Nanobody variants against molybdenum cofactor biosynthesis protein B

The target is molybdenum cofactor biosynthesis protein B, and the site is a mostly helical surface with loops along its edge. The binder is a 126-residue nanobody. Every structure and binding effect described here is computed rather than measured.

Target sequence: MTQHFPSSTTESPSEQHREESPDSVPVAVLTLSDTRGPDDDRSGAMIREFLTWRGHSVVAYEILPDDPDTMRDLLTRWIANPAISAIITNGGTGISSRDSTHDVVAGLLDKTLDGFGELFRMISWQEIGAAAMLSRAIAGSVGATAIFALPGSSNAVRLAMEKLIGPELSHVVYELKKHRSYTHTD

Starting nanobody: EVQLVESGGGLVQPGGSLRLSCAASGFTFSSYAMYWVRQAPGKGLEWVATIMSYFDLTYYVDSVKGRFTISRDNAKKSLYLQMNSLRAEDTAVYYCARVDEEKRRRGYGLLDALYRGQGTLVTVSS

Co-folded model of the target and the binder:
Amino acid sequence: MTQHFPSSTTESPSEQHREESPDSVPVAVLTLSDTRGPDDDRSGAMIREFLTWRGHSVVAYEILPDDPDTMRDLLTRWIANPAISAIITNGGTGISSRDSTHDVVAGLLDKTLDGFGELFRMISWQEIGAAAMLSRAIAGSVGATAIFALPGSSNAVRLAMEKLIGPELSHVVYELKKHRSYTHTD
Amino acid sequence: EVQLVESGGGLVQPGGSLRLSCAASGFTFSSYAMYWVRQAPGKGLEWVATIMSYFDLTYYVDSVKGRFTISRDNAKKSLYLQMNSLRAEDTAVYYCARVDEEKRRRGYGLLDALYRGQGTLVTVSS
Repeated sequence: MTQHFPSSTTESPSEQHREESPDSVPVAVLTLSDTRGPDDDRSGAMIREFLTWRGHSVVAYEILPDDPDTMRDLLTRWIANPAISAIITNGGTGISSRDSTHDVVAGLLDKTLDGFGELFRMISWQEIGAAAMLSRAIAGSVGATAIFALPGSSNAVRLAMEKLIGPELSHVVYELKKHRSYTHTD
Repeated sequence: EVQLVESGGGLVQPGGSLRLSCAASGFTFSSYAMYWVRQAPGKGLEWVATIMSYFDLTYYVDSVKGRFTISRDNAKKSLYLQMNSLRAEDTAVYYCARVDEEKRRRGYGLLDALYRGQGTLVTVSS
């Protein structure tokens, strides 16, 4: 497990190149639940604690019912908001008729980060075996905004935040923003 | 008001052990990740260890991994740091800390956005 406290202050000449990477990412967090509020949203609280520990800021936090239209409306507003660079959702990613998050997010994405879902299921396998097939965790981007959709269980959130999103969020956002000022076709 | 009171520091020989304690009050202790940070003489503040509020997940700066153990007791509102195999470079004032969420939202770096106590001095010397 790699632990790196944010706000590294090493100022060598090679560090000038690194200073173009965002160390702190402004993140919006969405919990999808028909039953939970802020006082008992353990998965949402855990996401926010991991983000804070990694040096990121939580600039928006909402709890919505698992309703595709309401969810799509909020995600679209957050994607359009330049103050939000990443969105992390939890809940609604299974295969039941109530689990709409994967489908809504997949429909919004410009690009899917297929490796996220693959790695998430691989690390989940170590703990729950074949039940990992039921997870439809997905990540990708819309313009310069990263989106990560996680299952709702606290254990799934822990795995994704500790092993995947925590270590890589700054780099993913940096890569998305670097393309804003640079044509990829050259 | 957030209050954090550290204790347990002292003088110890290299290779020795100490256990630091922190008494917390003025907030719902069990709802917050807790931190140990330290400041060596003439240096800036350095993060040492974190314990999350859920699953008691723990994280350490590389220089103390395998030697230090952070733990918490939510019923006693207490945070602990067991320090084994101490080295001269561990000499510092150690602070128990909690995030100041208002400063974090305003963009302060994590080490500049902490509530912390007055600290407890650990000196590792022959």

Numbering runs sequentially along each chain and follows no antibody scheme. In the starting model, the binder's CDR2 lies across the target's M46, E49, F50 and W53 and reaches R158 and E162, while CDR3 meets the target loop at G55 and H56. All mutations are in the binder, and each variant is built on the best design so far.

Y59→H vs. the starting design: predicted to be far weaker. The CDR2 tyrosine rests against the target's F50, W53 and E162 and hydrogen-bonds to E162. Histidine may be too short to do both jobs, though the variant cannot be placed reliably enough to tell.

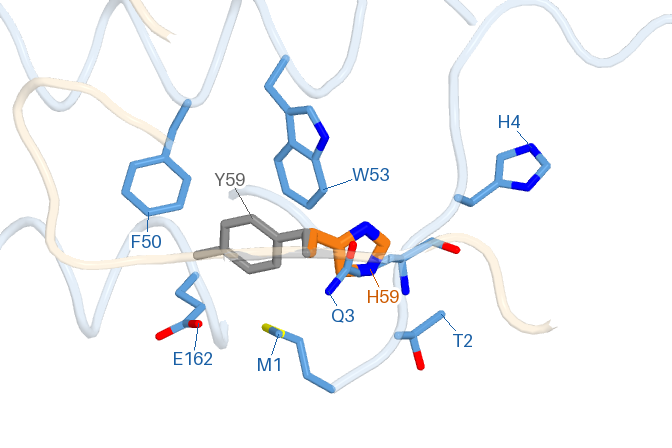
Y59→H overlaid on the earlier pose near target F50, W53 and E162, with the old side chain gray, the new one orange and target residues blue. Throughout, dashed lines are the polar contacts of just the one model drawn; the text follows the consensus of the predictions, so the two can differ.

Predicted binding by the M52→F variant far surpasses that of the starting design. Methionine at this CDR2 position touches the target's E49, F50 and W53. Phenylalanine keeps those contacts and adds M46, which binder L57 also reaches as the pose shifts. A broad, rigid ring probably fills this hydrophobic patch better. F52 is carried forward.

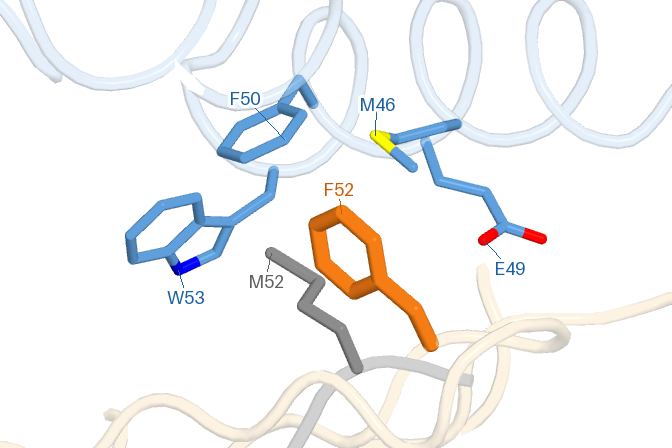
M52→F with target M46, E49, F50 and W53.

With F52→Y + G109→K, modelled affinity falls sharply, and no dependable pose emerges. Tyrosine could be pushing a hydroxyl into the greasy patch that F52 occupies. However, lysine also adds bulk and charge at a CDR3 glycine that had no steady target contact, so the cause stays open.

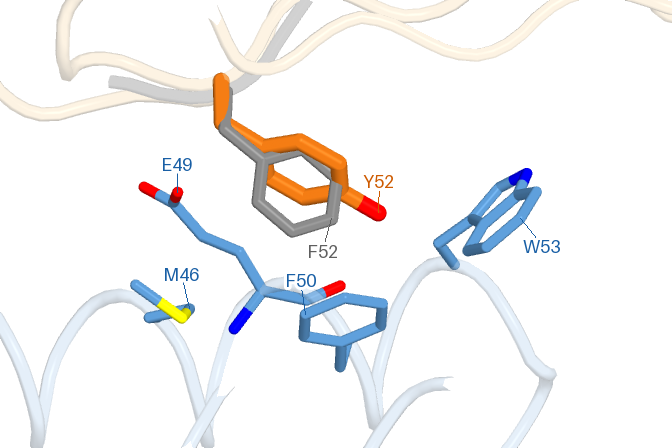
F52→Y overlaid on the earlier pose, with target M46, E49, F50 and W53.

Here is the call for F52→I + Y54→K: predicted binding is far down. Isoleucine replaces the central ring, and lysine replaces a CDR2 tyrosine that lies against the target's R42 and A45 and hydrogen-bonds to the D39 backbone. Poorer packing and repulsion from R42 are both plausible, but the variant's placement is too uncertain to confirm either.

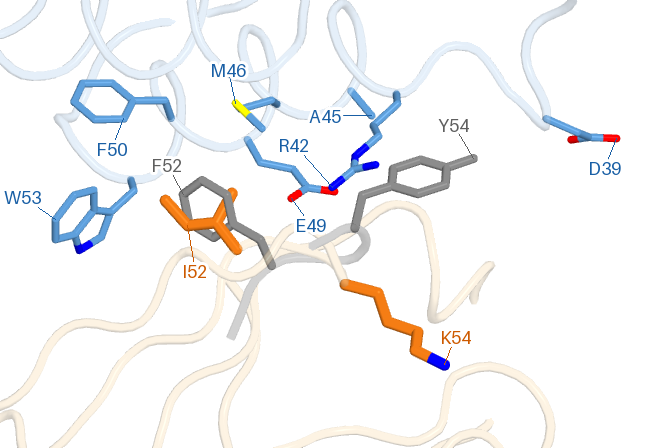
F52→I + Y54→K with target D39, R42, M46, F50 and W53.

S53→A + G109→N vs. the best design so far: much weaker in the prediction. In CDR2, alanine keeps the backbone hydrogen bond to the target's E49 but loses the one from the serine hydroxyl. N109 only grazes target S21. The pose shifts, and binder Y54, L57 and Y59 lose packing against R42, M46 and E162, respectively. This pair alone cannot show which mutation is responsible.

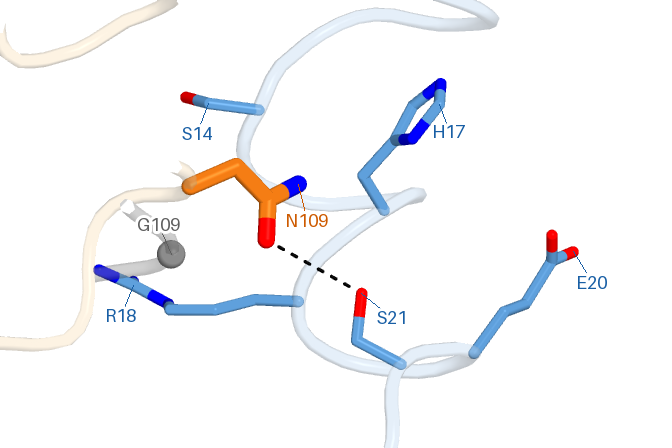
G109→N with target H17, R18, E20 and S21.

Computed binding by the F52→I + L57→K variant trails far behind the best design so far. L57, in CDR2, sits against the target's M46, F50 and R158, so lysine would bring a positive charge near both hydrophobic residues and an arginine. The F52 ring is gone too, and there is no trustworthy pose to examine.

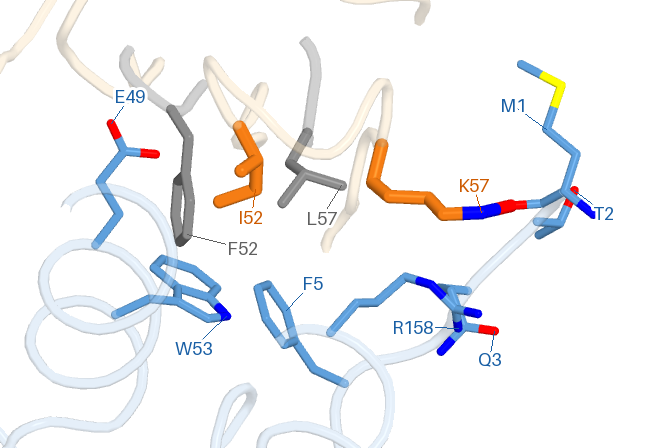
F52→I + L57→K with target F5, E49, W53 and R158.

With L57→E, expected affinity falls. Glutamate forms a salt bridge with the target's R158, but gives up leucine's contacts with M46 and F50 and sits close to the negatively charged E162. The new charge pair apparently does not repay the lost packing and added repulsion.

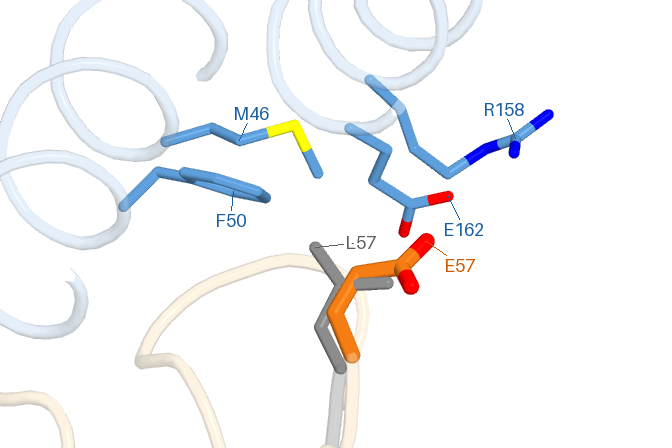
L57→E with target M46, F50, R158 and E162.

The call for Y108→F is that predicted binding is about flat. This CDR3 tyrosine has no steady target contact, and phenylalanine merely brushes the target's R18 in a shifted pose. The hydroxyl seems to matter little, and the mutation is not kept.

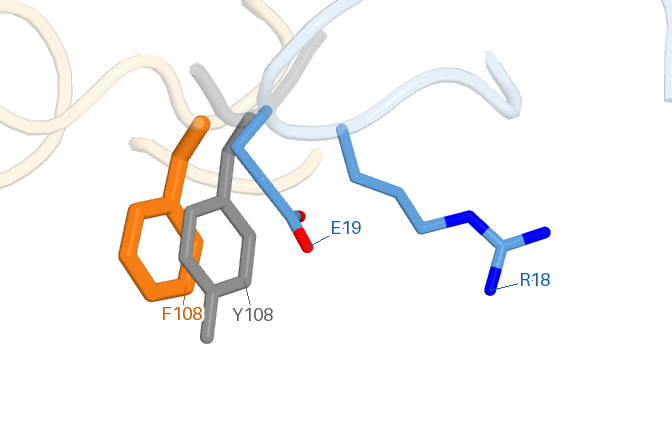
Y108→F with target R18 and E19.

F52→R + Y59→P vs. the best design so far: computed to be far weaker, with no reliable placement. Both original rings lean on the target's F50 and W53. Arginine would put a charge on that hydrophobic surface, while proline removes the hydrogen bond to E162 and may distort the binder's strand. Either could account for the loss.

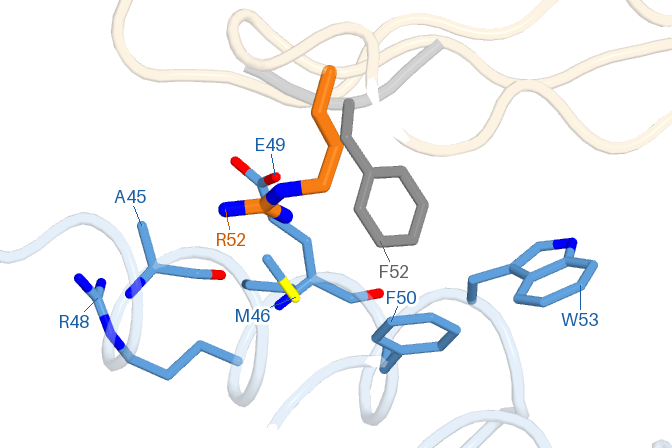
F52→R overlaid on the earlier pose, with target M46, E49, F50 and W53.

Modelled binding by the S53→A variant falls far short of the best design so far. Again the side-chain hydrogen bond to the target's E49 disappears while the backbone one survives. In the shifted pose, binder Y54 gains backbone hydrogen bonds and F55 reaches target F50, but binder L57 leaves M46 and Y59 stops packing against F50 and E162. The small hydroxyl seems to hold CDR2 in register, and its removal could by itself explain the earlier result with G109→N.

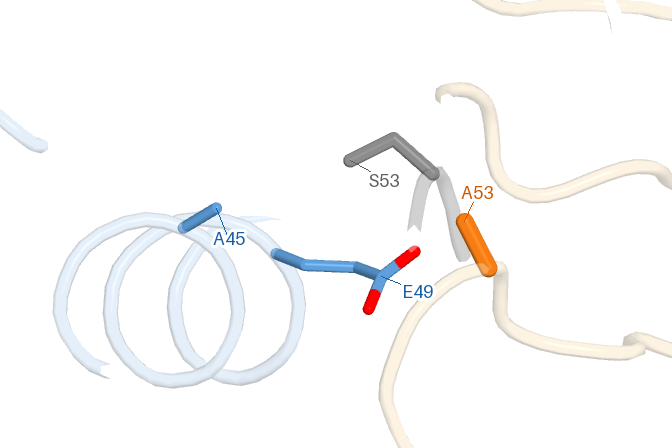
S53→A with target A45 and E49.

With Y59→E + G109→L, predicted affinity drops steeply. Glutamate still touches the target's W53, but loses F50 and replaces the hydrogen bond to E162 with a nearby like charge. L109 picks up a contact with target E19. Position 59 looks the likelier cause, although the two mutations are not separated.

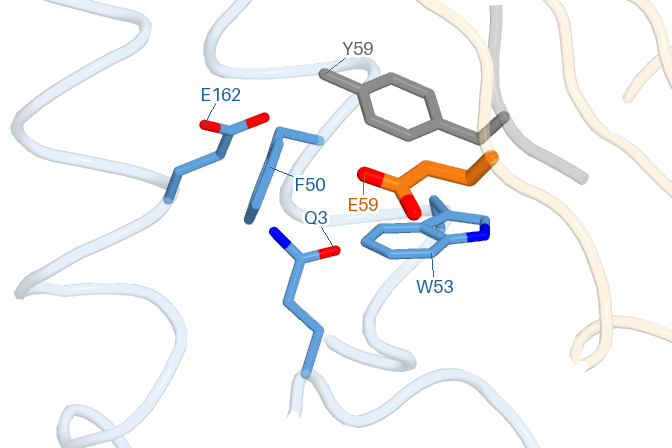
Y59→E with target F50, W53 and E162.

For Y59→L, the computed call is that binding is far down. The model cannot settle on a pose, but the result suggests that hydrophobicity alone is not enough here. Leucine has neither a ring for the target's F50 and W53 nor a hydroxyl for E162.

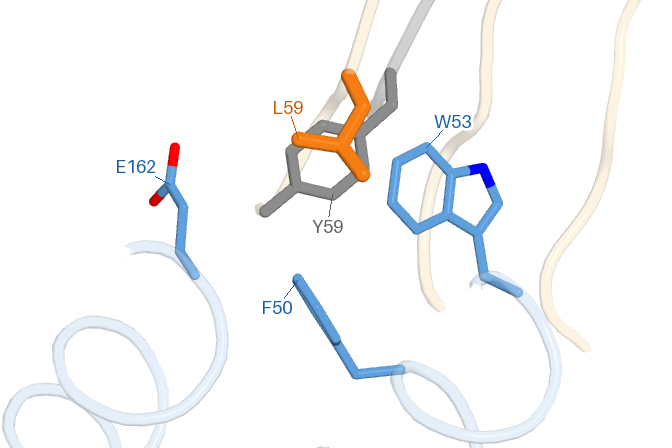
Y59→L with target F50, W53 and E162.

Y35→T + R104→S vs. the best design so far: predicted to be weaker. In CDR1, threonine loses the tyrosine's light touch on the target's T52 and W53. In CDR3, arginine's hydrogen bonds to the backbone of target G55 and H56 give way to glancing serine contacts with T52, H56 and S57, and the pose moves. Either loss may contribute.

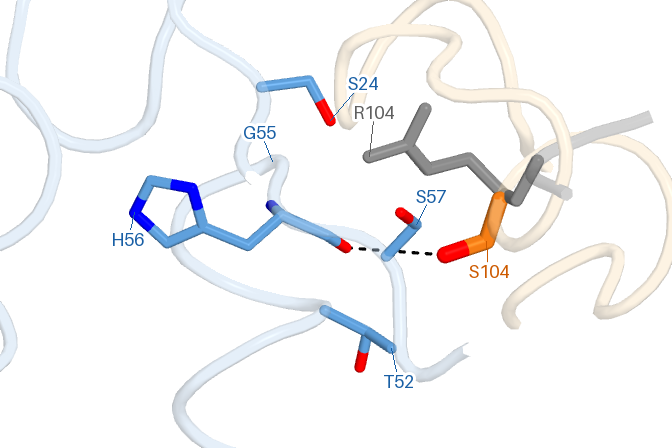
R104→S with target T52, G55, H56 and S57.

Predicted binding by the Y54→V + A113→S variant surpasses that of the best design so far. Valine gives up the hydrogen bond to the target's D39 backbone, keeps R42 and A45, and adds M46. Position 113, in CDR3, has no steady target contact before or after. A compact hydrophobic side chain may suit this stretch of helix, though an indirect effect of S113 cannot be excluded. Both mutations are carried forward.

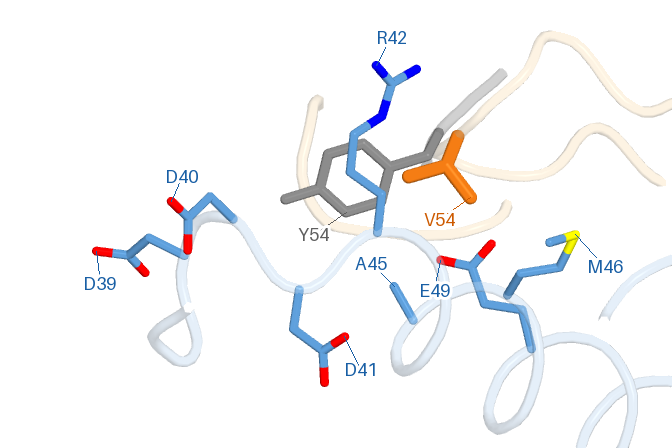
Y54→V with target D39, R42, A45 and M46.

With R104→N, modelled affinity rises. Where arginine hydrogen-bonds to the backbone of the target's G55 and H56, asparagine bonds to that of H56 and V58, and there is a further backbone hydrogen bond with S57. The pose shifts, and binder R105 also makes a backbone bond to S57, while binder W47 and F52 lose contact with F5 and W53, respectively. The shorter amide probably lets the two loops pair more closely, and it is kept.

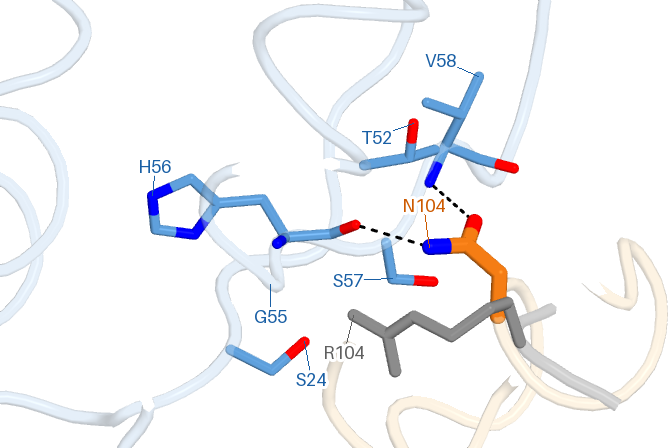
R104→N with target G55, H56, S57 and V58.

The best design overall carries M52→F + Y54→V + R104→N + A113→S. It is predicted to bind far better than the start, with a confidently modelled interface.

Final nanobody: EVQLVESGGGLVQPGGSLRLSCAASGFTFSSYAMYWVRQAPGKGLEWVATIFSVFDLTYYVDSVKGRFTISRDNAKKSLYLQMNSLRAEDTAVYYCARVDEEKNRRGYGLLDSLYRGQGTLVTVSS

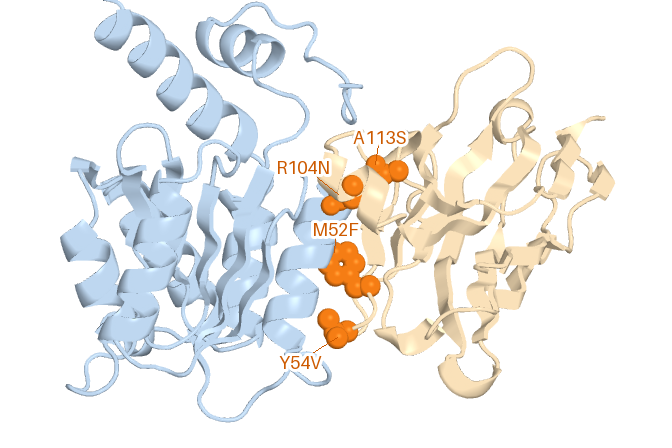
The final complex, with the target pale blue, the binder pale orange and the side chains that differ from the start as orange spheres.

For this target, the predictions favor a CDR2 that covers the hydrophobic surface of M46, F50 and W53 and hydrogen-bonds to the glutamates beside it. On the binder, that means phenylalanine at 52, leucine at 57, serine at 53 for E49, and tyrosine at 59 for both ring packing and the bond to E162. Valine at 54 fits against the target's R42 and M46, though it is only tested together with S113. In CDR3, the predictions favor asparagine at 104, a short amide that pairs with the target backbone at H56 and V58.

They disfavor removing the hydroxyl at 53, replacing Y59 with histidine or leucine, and trading hydrophobic packing at 57 for a charge, even one that makes a salt bridge. Every variant that replaces F52 also fares much worse in the models, although each carries a second mutation.